Designing a minibinder against a ribonuclease P protein

The target is the ribonuclease P protein component from Myxococcia, or possibly one domain of it: MKSAAFSKTLRLRKRREFLRVQRAGTKVHTRSFLVLVAPQEPDRRGPSRLGITVTRKVASAVGRNTIKRRVREAFRRHRHLLPEGFDIVFVAKRTESLPTFADAEHAMRKVARILVREASSSVCRGEEAGRP

The starting design is a minibinder of 73 residues: QYYSKKEIEEEAKKDPEFGKEFKKLMKKLQSKFGQNLSKNQVLNVFLKLYKRYGGNAKKAAKKVLKLFEELLQ

In silico complex, binder last:
């Protein structure tokens, strides 16, 4: 049940959702990832969700699946520190070696740090308005 | 996983140590890492750990401080 819930509710799945975040999102750059972060729409506010984009230019099919697994694990490990109400897209960069779990963890922590300090004021203001 | 303002207020009423320890925690974090730190996110993590530790506000505050220091340093 938990893994199925993670797959559906905490995951960006539709192309429309990815495009919205890519177009409107705040960019967070690291060595291995470009991370795009956007507030969720008010009618869909809930736990922060994760999307992952790894193109064929970045890695083989096995490599792409490995990157996705490492990013998902980093998300699971650190999501308790992510404020609610954001959609987050990790875009893997072409690098000489495959991004490691430590690389994914670094990028995830950087996003958490930023959201805890900057973007949460807007989300907090909405929650302060007290409208479920 | 995320707590409403009402749920937070209810816990604060039941246990004076909850509010007291959260205020101390928040002052420490803001002094060390800045005033722009999300109070709501710190409070959500604090309440989650408070419940996990059986209502031990001091233990929860110590753990939250460690987590945010690790994240923010």
């Amino acid at each position: 049940m938990k893994s199925a819930a993670f797959s559906k509710t905490l995951r960006l799945r539709k192309r429309r959702e990815f495009l919205r975040v890519q177009r409107a999102g705040t960019k967070v750059h690291t060595r291995s990832f470009l991370v795009l972060v956007a507030p969720q729409e008010p009618d869909r506010r809930g736990p922060s969700r994760l999307g992952i984009t790894v193109t064929r230019k970045v890695a083989s099919a096995v490599g792409r699946n490995t990157i996705k697994r490492r990013v998902r694990e980093a998300f699971r490990r650190h999501r308790h520190l992510l404020p609610e109400g954001f959609d987050i897209v990790f875009v893997a960069k072409r690098t000489e070696s495959l991004p490691t779990f430590a690389d994914a963890e670094h990028a995830m922590r950087k996003v958490a740090r930023i959201l805890v300090r900057e973007a949460s004021s807007s989300v907090c203001r909405g929650e302060e308005a007290g409208r479920p | 996983q995320y707590y409403s303002k009402k749920e937070i207020e209810e816990e604060a009423k039941k246990d004076p140590e909850f509010g007291k320890e959260f205020k101390k925690l928040m002052k420490k974090l803001q002094s060390k890492f800045g005033q722009n730190l999300s109070k709501n996110q710190v409070l959500n993590v604090f309440l989650k750990l408070y419940k996990r530790y059986g209502g031990n506000a001091k233990k929860a505050a110590k753990k939250v401080l460690k987590l945010f220091e690790e994240l923010l340093q």

The site spans two helical stretches of the target. One carries H80 and L81 and leads into a loop containing L82, P83 and E84. The other presents nonpolar A112 and V116 among R109, R113 and R117. In the starting binder, Q41 on helix 3 hydrogen-bonds to the first stretch, while helix 4 and the loop before helix 3 lie against the second.

All structures and binding outcomes here come from computation, not experiment. Each variant is built on, and compared with, the best design so far, called the baseline.

1. What happens when the binder receives Q30→K, Q35→L, Q41→H and K48→Y? Prediction: The set is beneficial, and all four edits enter the baseline. On helix 3, H41 keeps the glutamine's hydrogen bonds to the backbone of target H80 and L81, and its ring extends the packing from target P83 to L81 and L82. Y48 rests on target H80, where lysine had no lasting contact. Loop residue L35 only grazes target S120, and K30 on helix 2 stays out of the interface. The added ring packing plausibly helps, but the binder also shifts and sheds some other contacts, and no single edit can take the credit.

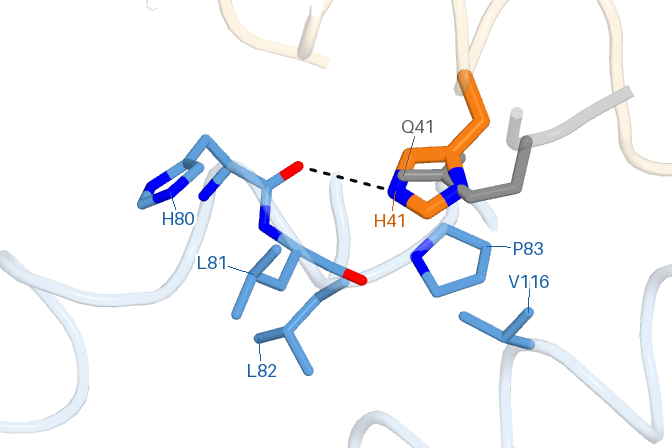
Binder edit Q41→H is shown with the old side chain in gray, the new one in orange, and target H80, L81, L82, P83 and V116 in blue. Each close-up shows one of several predicted models, with close polar atoms joined by dashes; the text follows the consensus of the predictions, so the two can differ.

2. How does L71→V, alone on binder helix 4, affect the design? Prediction: It is deleterious, so L71 stays. Valine still meets target A112 and R113, as leucine does, and also touches target L81. However, binder H41 loses its hydrogen bond to the target H80 backbone and its packing against L81. The shorter, branched side chain may seat helix 4 differently, at a cost to helix 3.

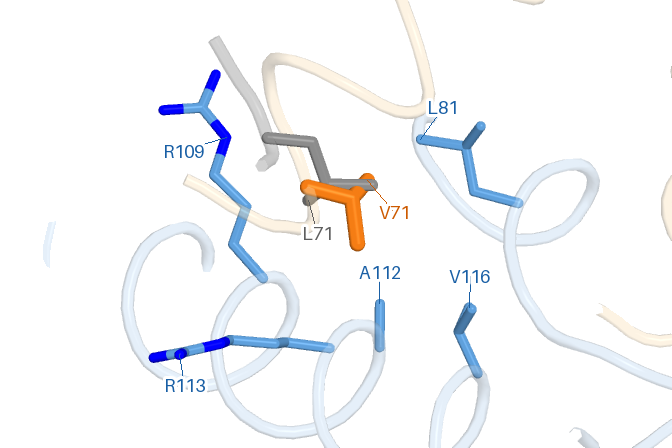
Binder edit L71→V appears with target L81, R109, A112, R113 and V116.

3. What follows from N36→D, Y48→F, F68→Q and L72→F in the binder? Prediction: The effect is strongly deleterious, and the baseline stands. In the baseline, F68 and L72 on helix 4 both cover target V116, L72 also engages target R117, and Y48 lies against target H80. The variant cannot be placed reliably on the target, so its contacts are unknown. Polar glutamine at 68 may be a poor partner for a valine, though the other edits could also contribute.

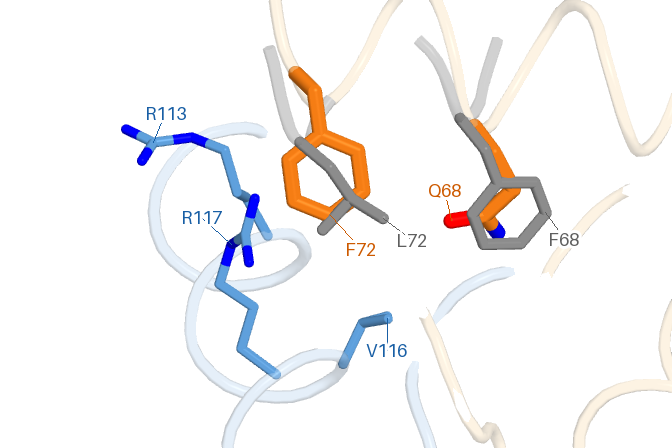
Binder edits L72→F and F68→Q are shown near target R113, V116 and R117.

4. How does the binder fare with Q1→R, N36→S, L67→K and L72→Q? Prediction: This combination is strongly deleterious and is dropped. Q1, N36 and L67 only brush the target in the baseline, whereas L72 sits against target V116 and R117. No dependable arrangement emerges after the edits. Losing that nonpolar contact while adding positive charge near an arginine-rich surface is a possible cause.

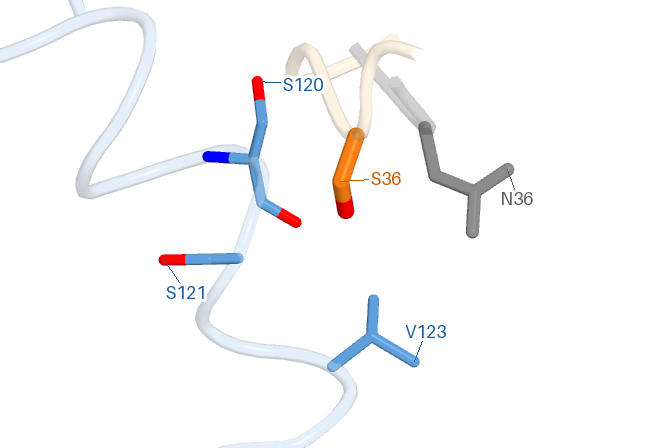
Binder edit N36→S is drawn on the baseline pose with target S120, S121 and V123.

5. What is the effect of binder edits L35→E, L71→F and L72→I? Prediction: They are strongly deleterious together, and none is kept. The neighbouring leucines of helix 4 normally fit against target A112, R113, V116 and R117, while L35 skims target S120. The variant's position is uncertain. Both helix replacements remain hydrophobic, which suggests that shape matters here, although the new charge in the loop could also be responsible.

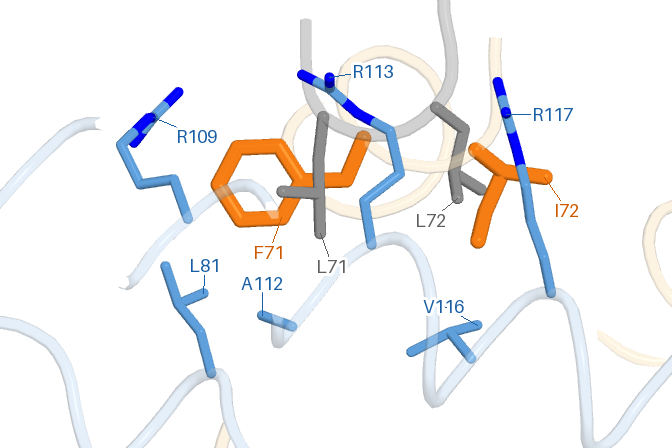
Binder edits L71→F and L72→I appear beside target L81, R109, A112, R113, V116 and R117.

6. Where do L35→I, L67→H, F68→L and L72→M leave the binder? Prediction: The result is strongly deleterious, leaving the baseline unchanged. Three edits fall on the face of helix 4 that approaches target L81, V116 and R117, and no trustworthy complex is obtained. Removing the broad F68 ring from target V116 may matter, but these simultaneous changes cannot show that any one substitution is harmful.

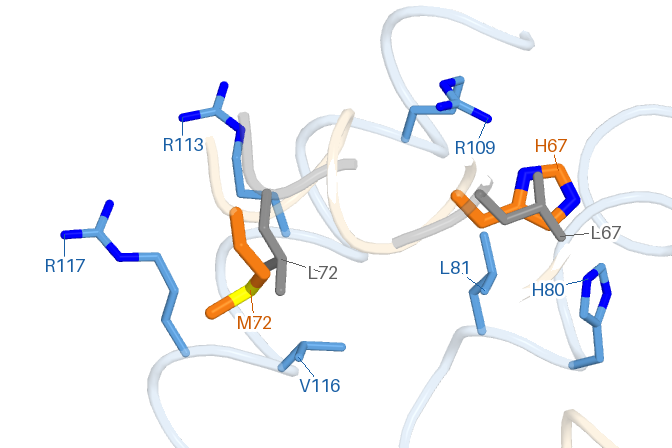
Binder edits L72→M and L67→H are shown with target H80, L81, R109, R113, V116 and R117.

7. What does H41→Y do by itself on binder helix 3? Prediction: It is strongly beneficial and gives a new baseline. Tyrosine retains the hydrogen bond to the target L81 backbone and the packing against L81 and P83, but gives up histidine's contacts with target H80 and L82. The gains appear in the preceding binder loop: L35 now meets target V116, and N36 makes a backbone hydrogen bond to target S120 and touches C124. The larger ring probably settles the binder so that this loop fits more closely.

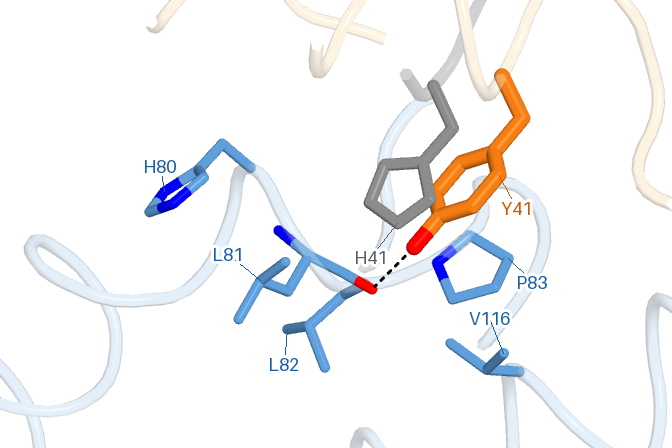
Binder edit H41→Y is shown among target H80, L81, L82, P83 and V116.

8. What comes of G34→S, S38→A, L67→Q and F68→E in the binder? Prediction: A strongly deleterious change results, and the variant is set aside. Loop residues G34 and S38 hardly reach the target in the baseline, but L67 and F68 lie against target L81 and V116, respectively. The variant has no well-defined placement. A likely difficulty is glutamate at 68, since burying a charge against valine is costly.

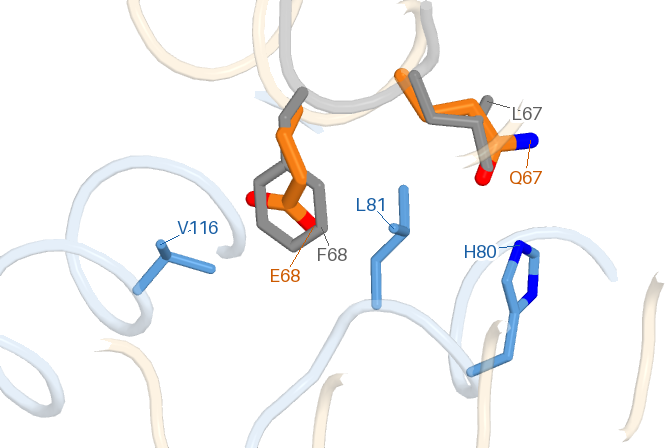
Binder edits L67→Q and F68→E are overlaid on the baseline pose with target H80, L81 and V116.

9. How do binder edits V45→S, Y48→H and L71→W turn out? Prediction: They are strongly deleterious as a group, so the baseline holds. Beforehand, V45 and Y48 on helix 3 both contact target H80, and L71 nestles among target R109, A112, R113 and V116. Afterward, no contacts can be assigned with confidence. Tryptophan may be too bulky for that niche, and the smaller, polar replacements may cover target H80 less well.

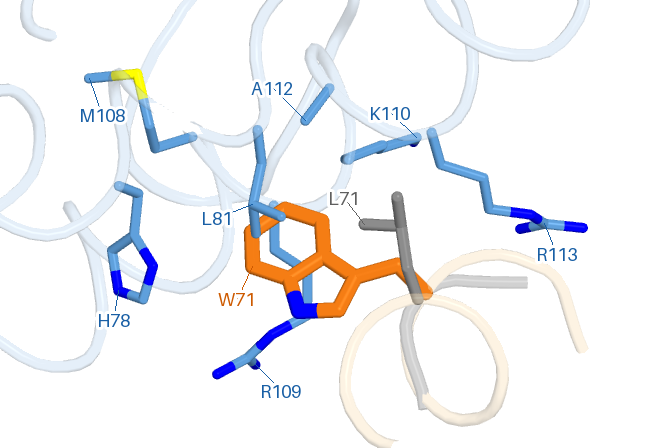
Binder edit L71→W appears with target residues including L81, M108, R109, A112 and R113.

10. What if the binder takes L35→F, N36→Q and L72→N? Prediction: This variant is strongly deleterious and goes no further. The edits alter the loop that meets target V116, S120, V123 and C124, along with the leucine resting on target R117. The resulting complex is too uncertain to interpret. Larger loop residues may disturb the fit, and asparagine offers little nonpolar surface to the arginine's hydrocarbon stem.

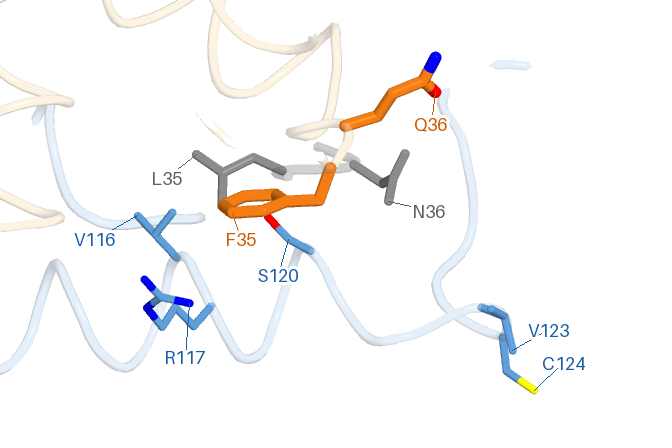
Binder edits N36→Q and L35→F are shown beside target V116, R117, S120, V123 and C124.

11. How does the binder respond to Q1→Y, N36→A, Y41→S and L71→Y? Prediction: The edits are strongly deleterious in combination and are discarded. Serine removes the ring that lies on target L81 and P83, while tyrosine at 71 adds bulk where leucine meets target A112. Either could explain why no reliable binding mode is found, as could shortening N36 beside target V123 and C124.

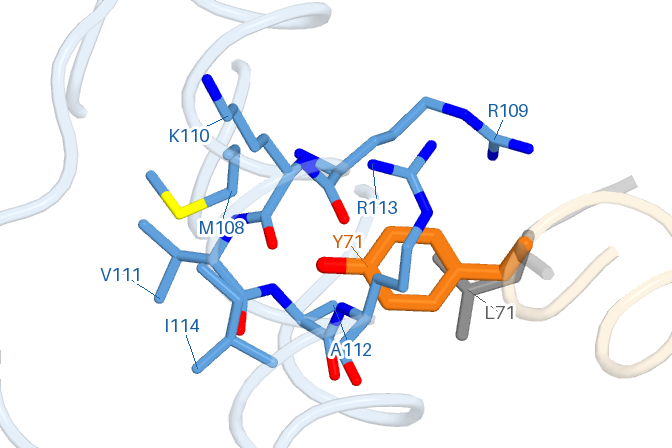
Binder edit L71→Y is drawn on the baseline pose with target M108 through I114.

12. What do L37→I, V45→Y, Y48→H and L72→D do to the binder? Prediction: Their joint effect is strongly deleterious, and the baseline remains. Loop residue L37 ordinarily fits against target V116, A119 and S120, V45 and Y48 share target H80, and L72 contacts target R117. The variant lacks a convincing position. Aspartate might seem a natural partner for arginine, but any attraction appears insufficient to offset the altered packing across these sites.

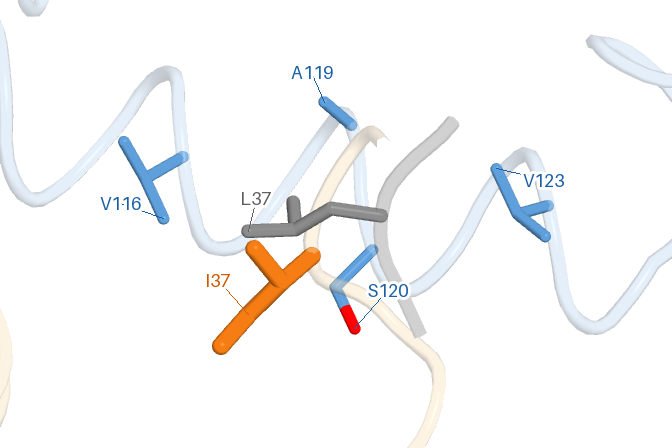
Binder edit L37→I is overlaid on the baseline pose near target V116, A119, S120 and V123.

13. What results from binder edits N40→H, L67→S and L72→M? Prediction: The combination is beneficial, and all three edits carry forward. M72 spans target R113 and R117, where leucine reached only R117. S67 preserves the contact with target L81, and binder F68 now joins it, although L71 loses target V116. On helix 3, H40 gives up a marginal contact with target E84. Flexible methionine may suit the arginine stems, but it also appears in variant 6, so its value may depend on its neighbours, including F68.

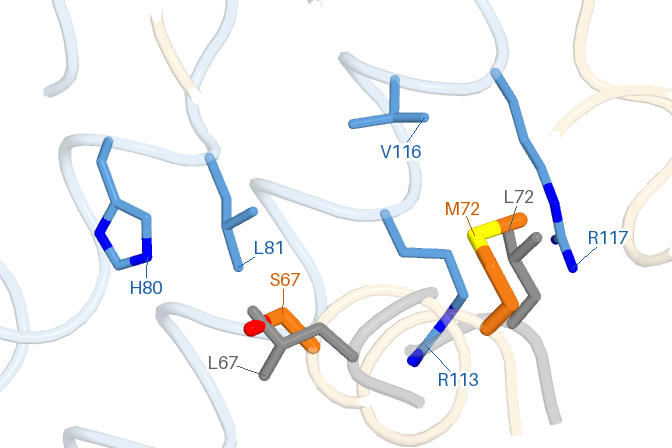
Binder edits L72→M and L67→S appear with target H80, L81, R113, V116 and R117.

14. How does a binder with E7→L, S38→K and Q73→I compare? Prediction: These edits are deleterious overall and are not adopted. In the loop, K38 reaches target E128, where serine lightly touched V123. Terminal I73 loses a faint contact with target R113, and position 7 on helix 1 has no stable contact either way. Binder Y2 also stops packing against target H80. That loss may contribute, but the contacts offer no clear explanation.

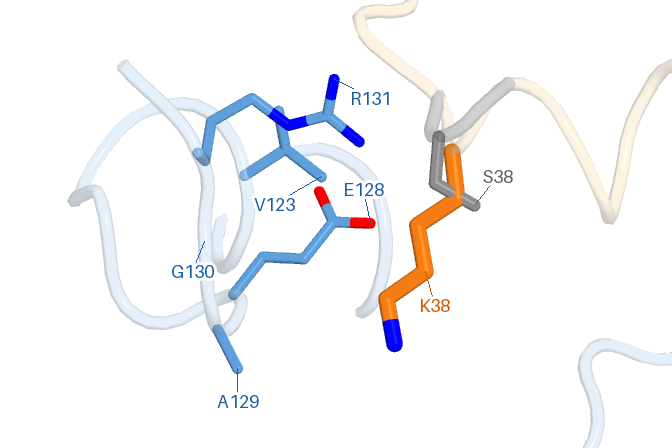
Binder edit S38→K is shown with target V123, E128, A129, G130 and R131.

15. What is the effect of Y41→H, which returns histidine to this binder position? Prediction: The reversal is deleterious, so Y41 is retained. Histidine keeps the hydrogen bond to the target L81 backbone and the contact with P83, but leans on target L82 instead of L81. Binder Y2 loses its packing with target H80. New contacts from binder V45 to target L81 and binder E70 to target R109 apparently do not compensate. As in variant 7, the larger ring seems to seat the binder better.

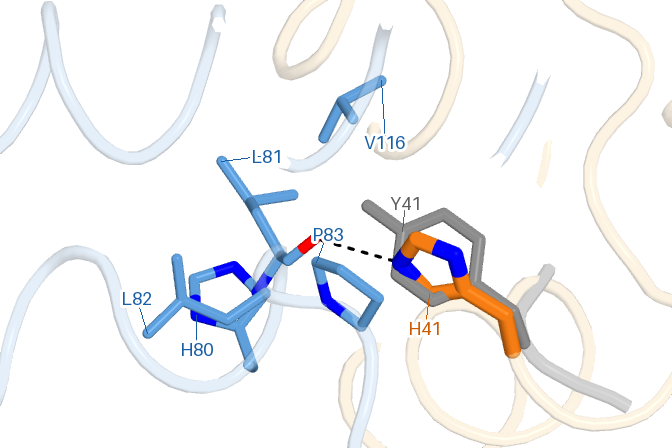
Binder edit Y41→H appears among target H80, L81, L82, P83 and V116.

16. What does F46→H on binder helix 3 change? Prediction: The edit is about neutral, and the baseline keeps F46. Neither side chain makes a persistent contact with the target, which probably explains the indifference, even though neighbouring binder V45 belongs to the interface.

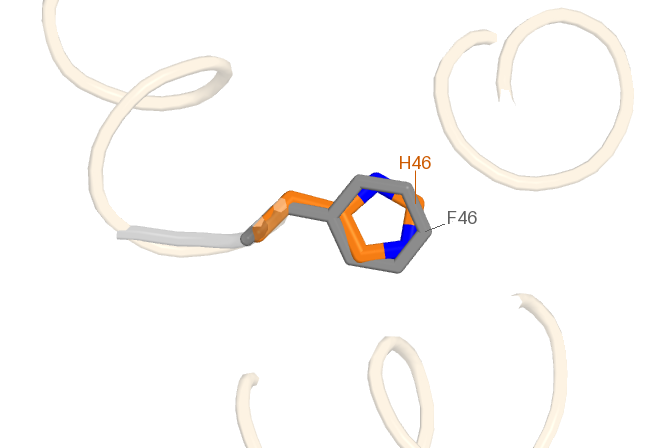
Binder edit F46→H is shown with no target residue near enough to draw.

The best design overall is variant 13: QYYSKKEIEEEAKKDPEFGKEFKKLMKKLKSKFGLNLSKHYVLNVFLYLYKRYGGNAKKAAKKVLKSFEELMQ

It carries Q30→K, Q35→L, N40→H, Q41→Y, K48→Y, L67→S and L72→M. Together these edits are predicted to be strongly beneficial relative to the start, and the interface is modelled with confidence.

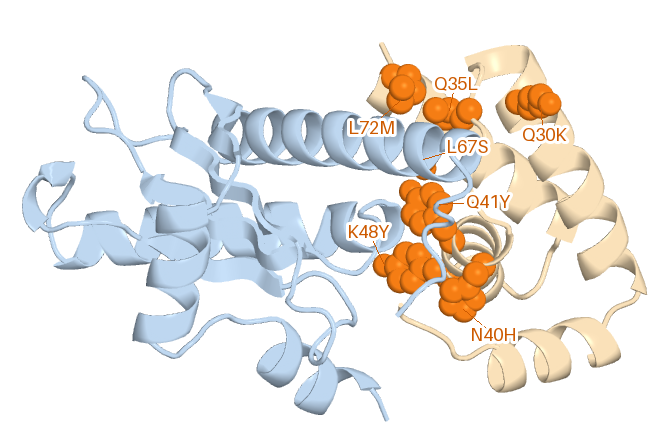
The final complex shows the target in pale blue, the binder in pale orange, and side chains that differ from the start as orange spheres.

For this target, the predictions favor tyrosine at binder position 41, where it can hydrogen-bond to the target L81 backbone while covering L81 and P83. They also favor leucine over valine at 71, against target R109, A112 and R113. Single edits support both preferences.

The remaining preferences are inferred from contacts and grouped edits. Nonpolar or aromatic binder residues Y2, V45, Y48 and L49 surround target H80, with Y2 also hydrogen-bonding to target R79. Binder F68 bridges target L81 and V116, and a flexible nonpolar side chain such as methionine at 72 lies along target R113 and R117. In the binder loop, L35 and L37 cover target V116, while N36 meets target S120 and C124. Binder position 67 can accept a small serine, and position 46 tolerates histidine.

The predictions disfavor variants that replace binder F68 or N36, put a large aromatic ring at 71, or place glutamine, asparagine or aspartate at 72, although none of these changes is tested alone. Despite the site's many arginines, the favored binder relies mainly on well-fitted nonpolar and aromatic side chains, supported by hydrogen bonds involving the backbone.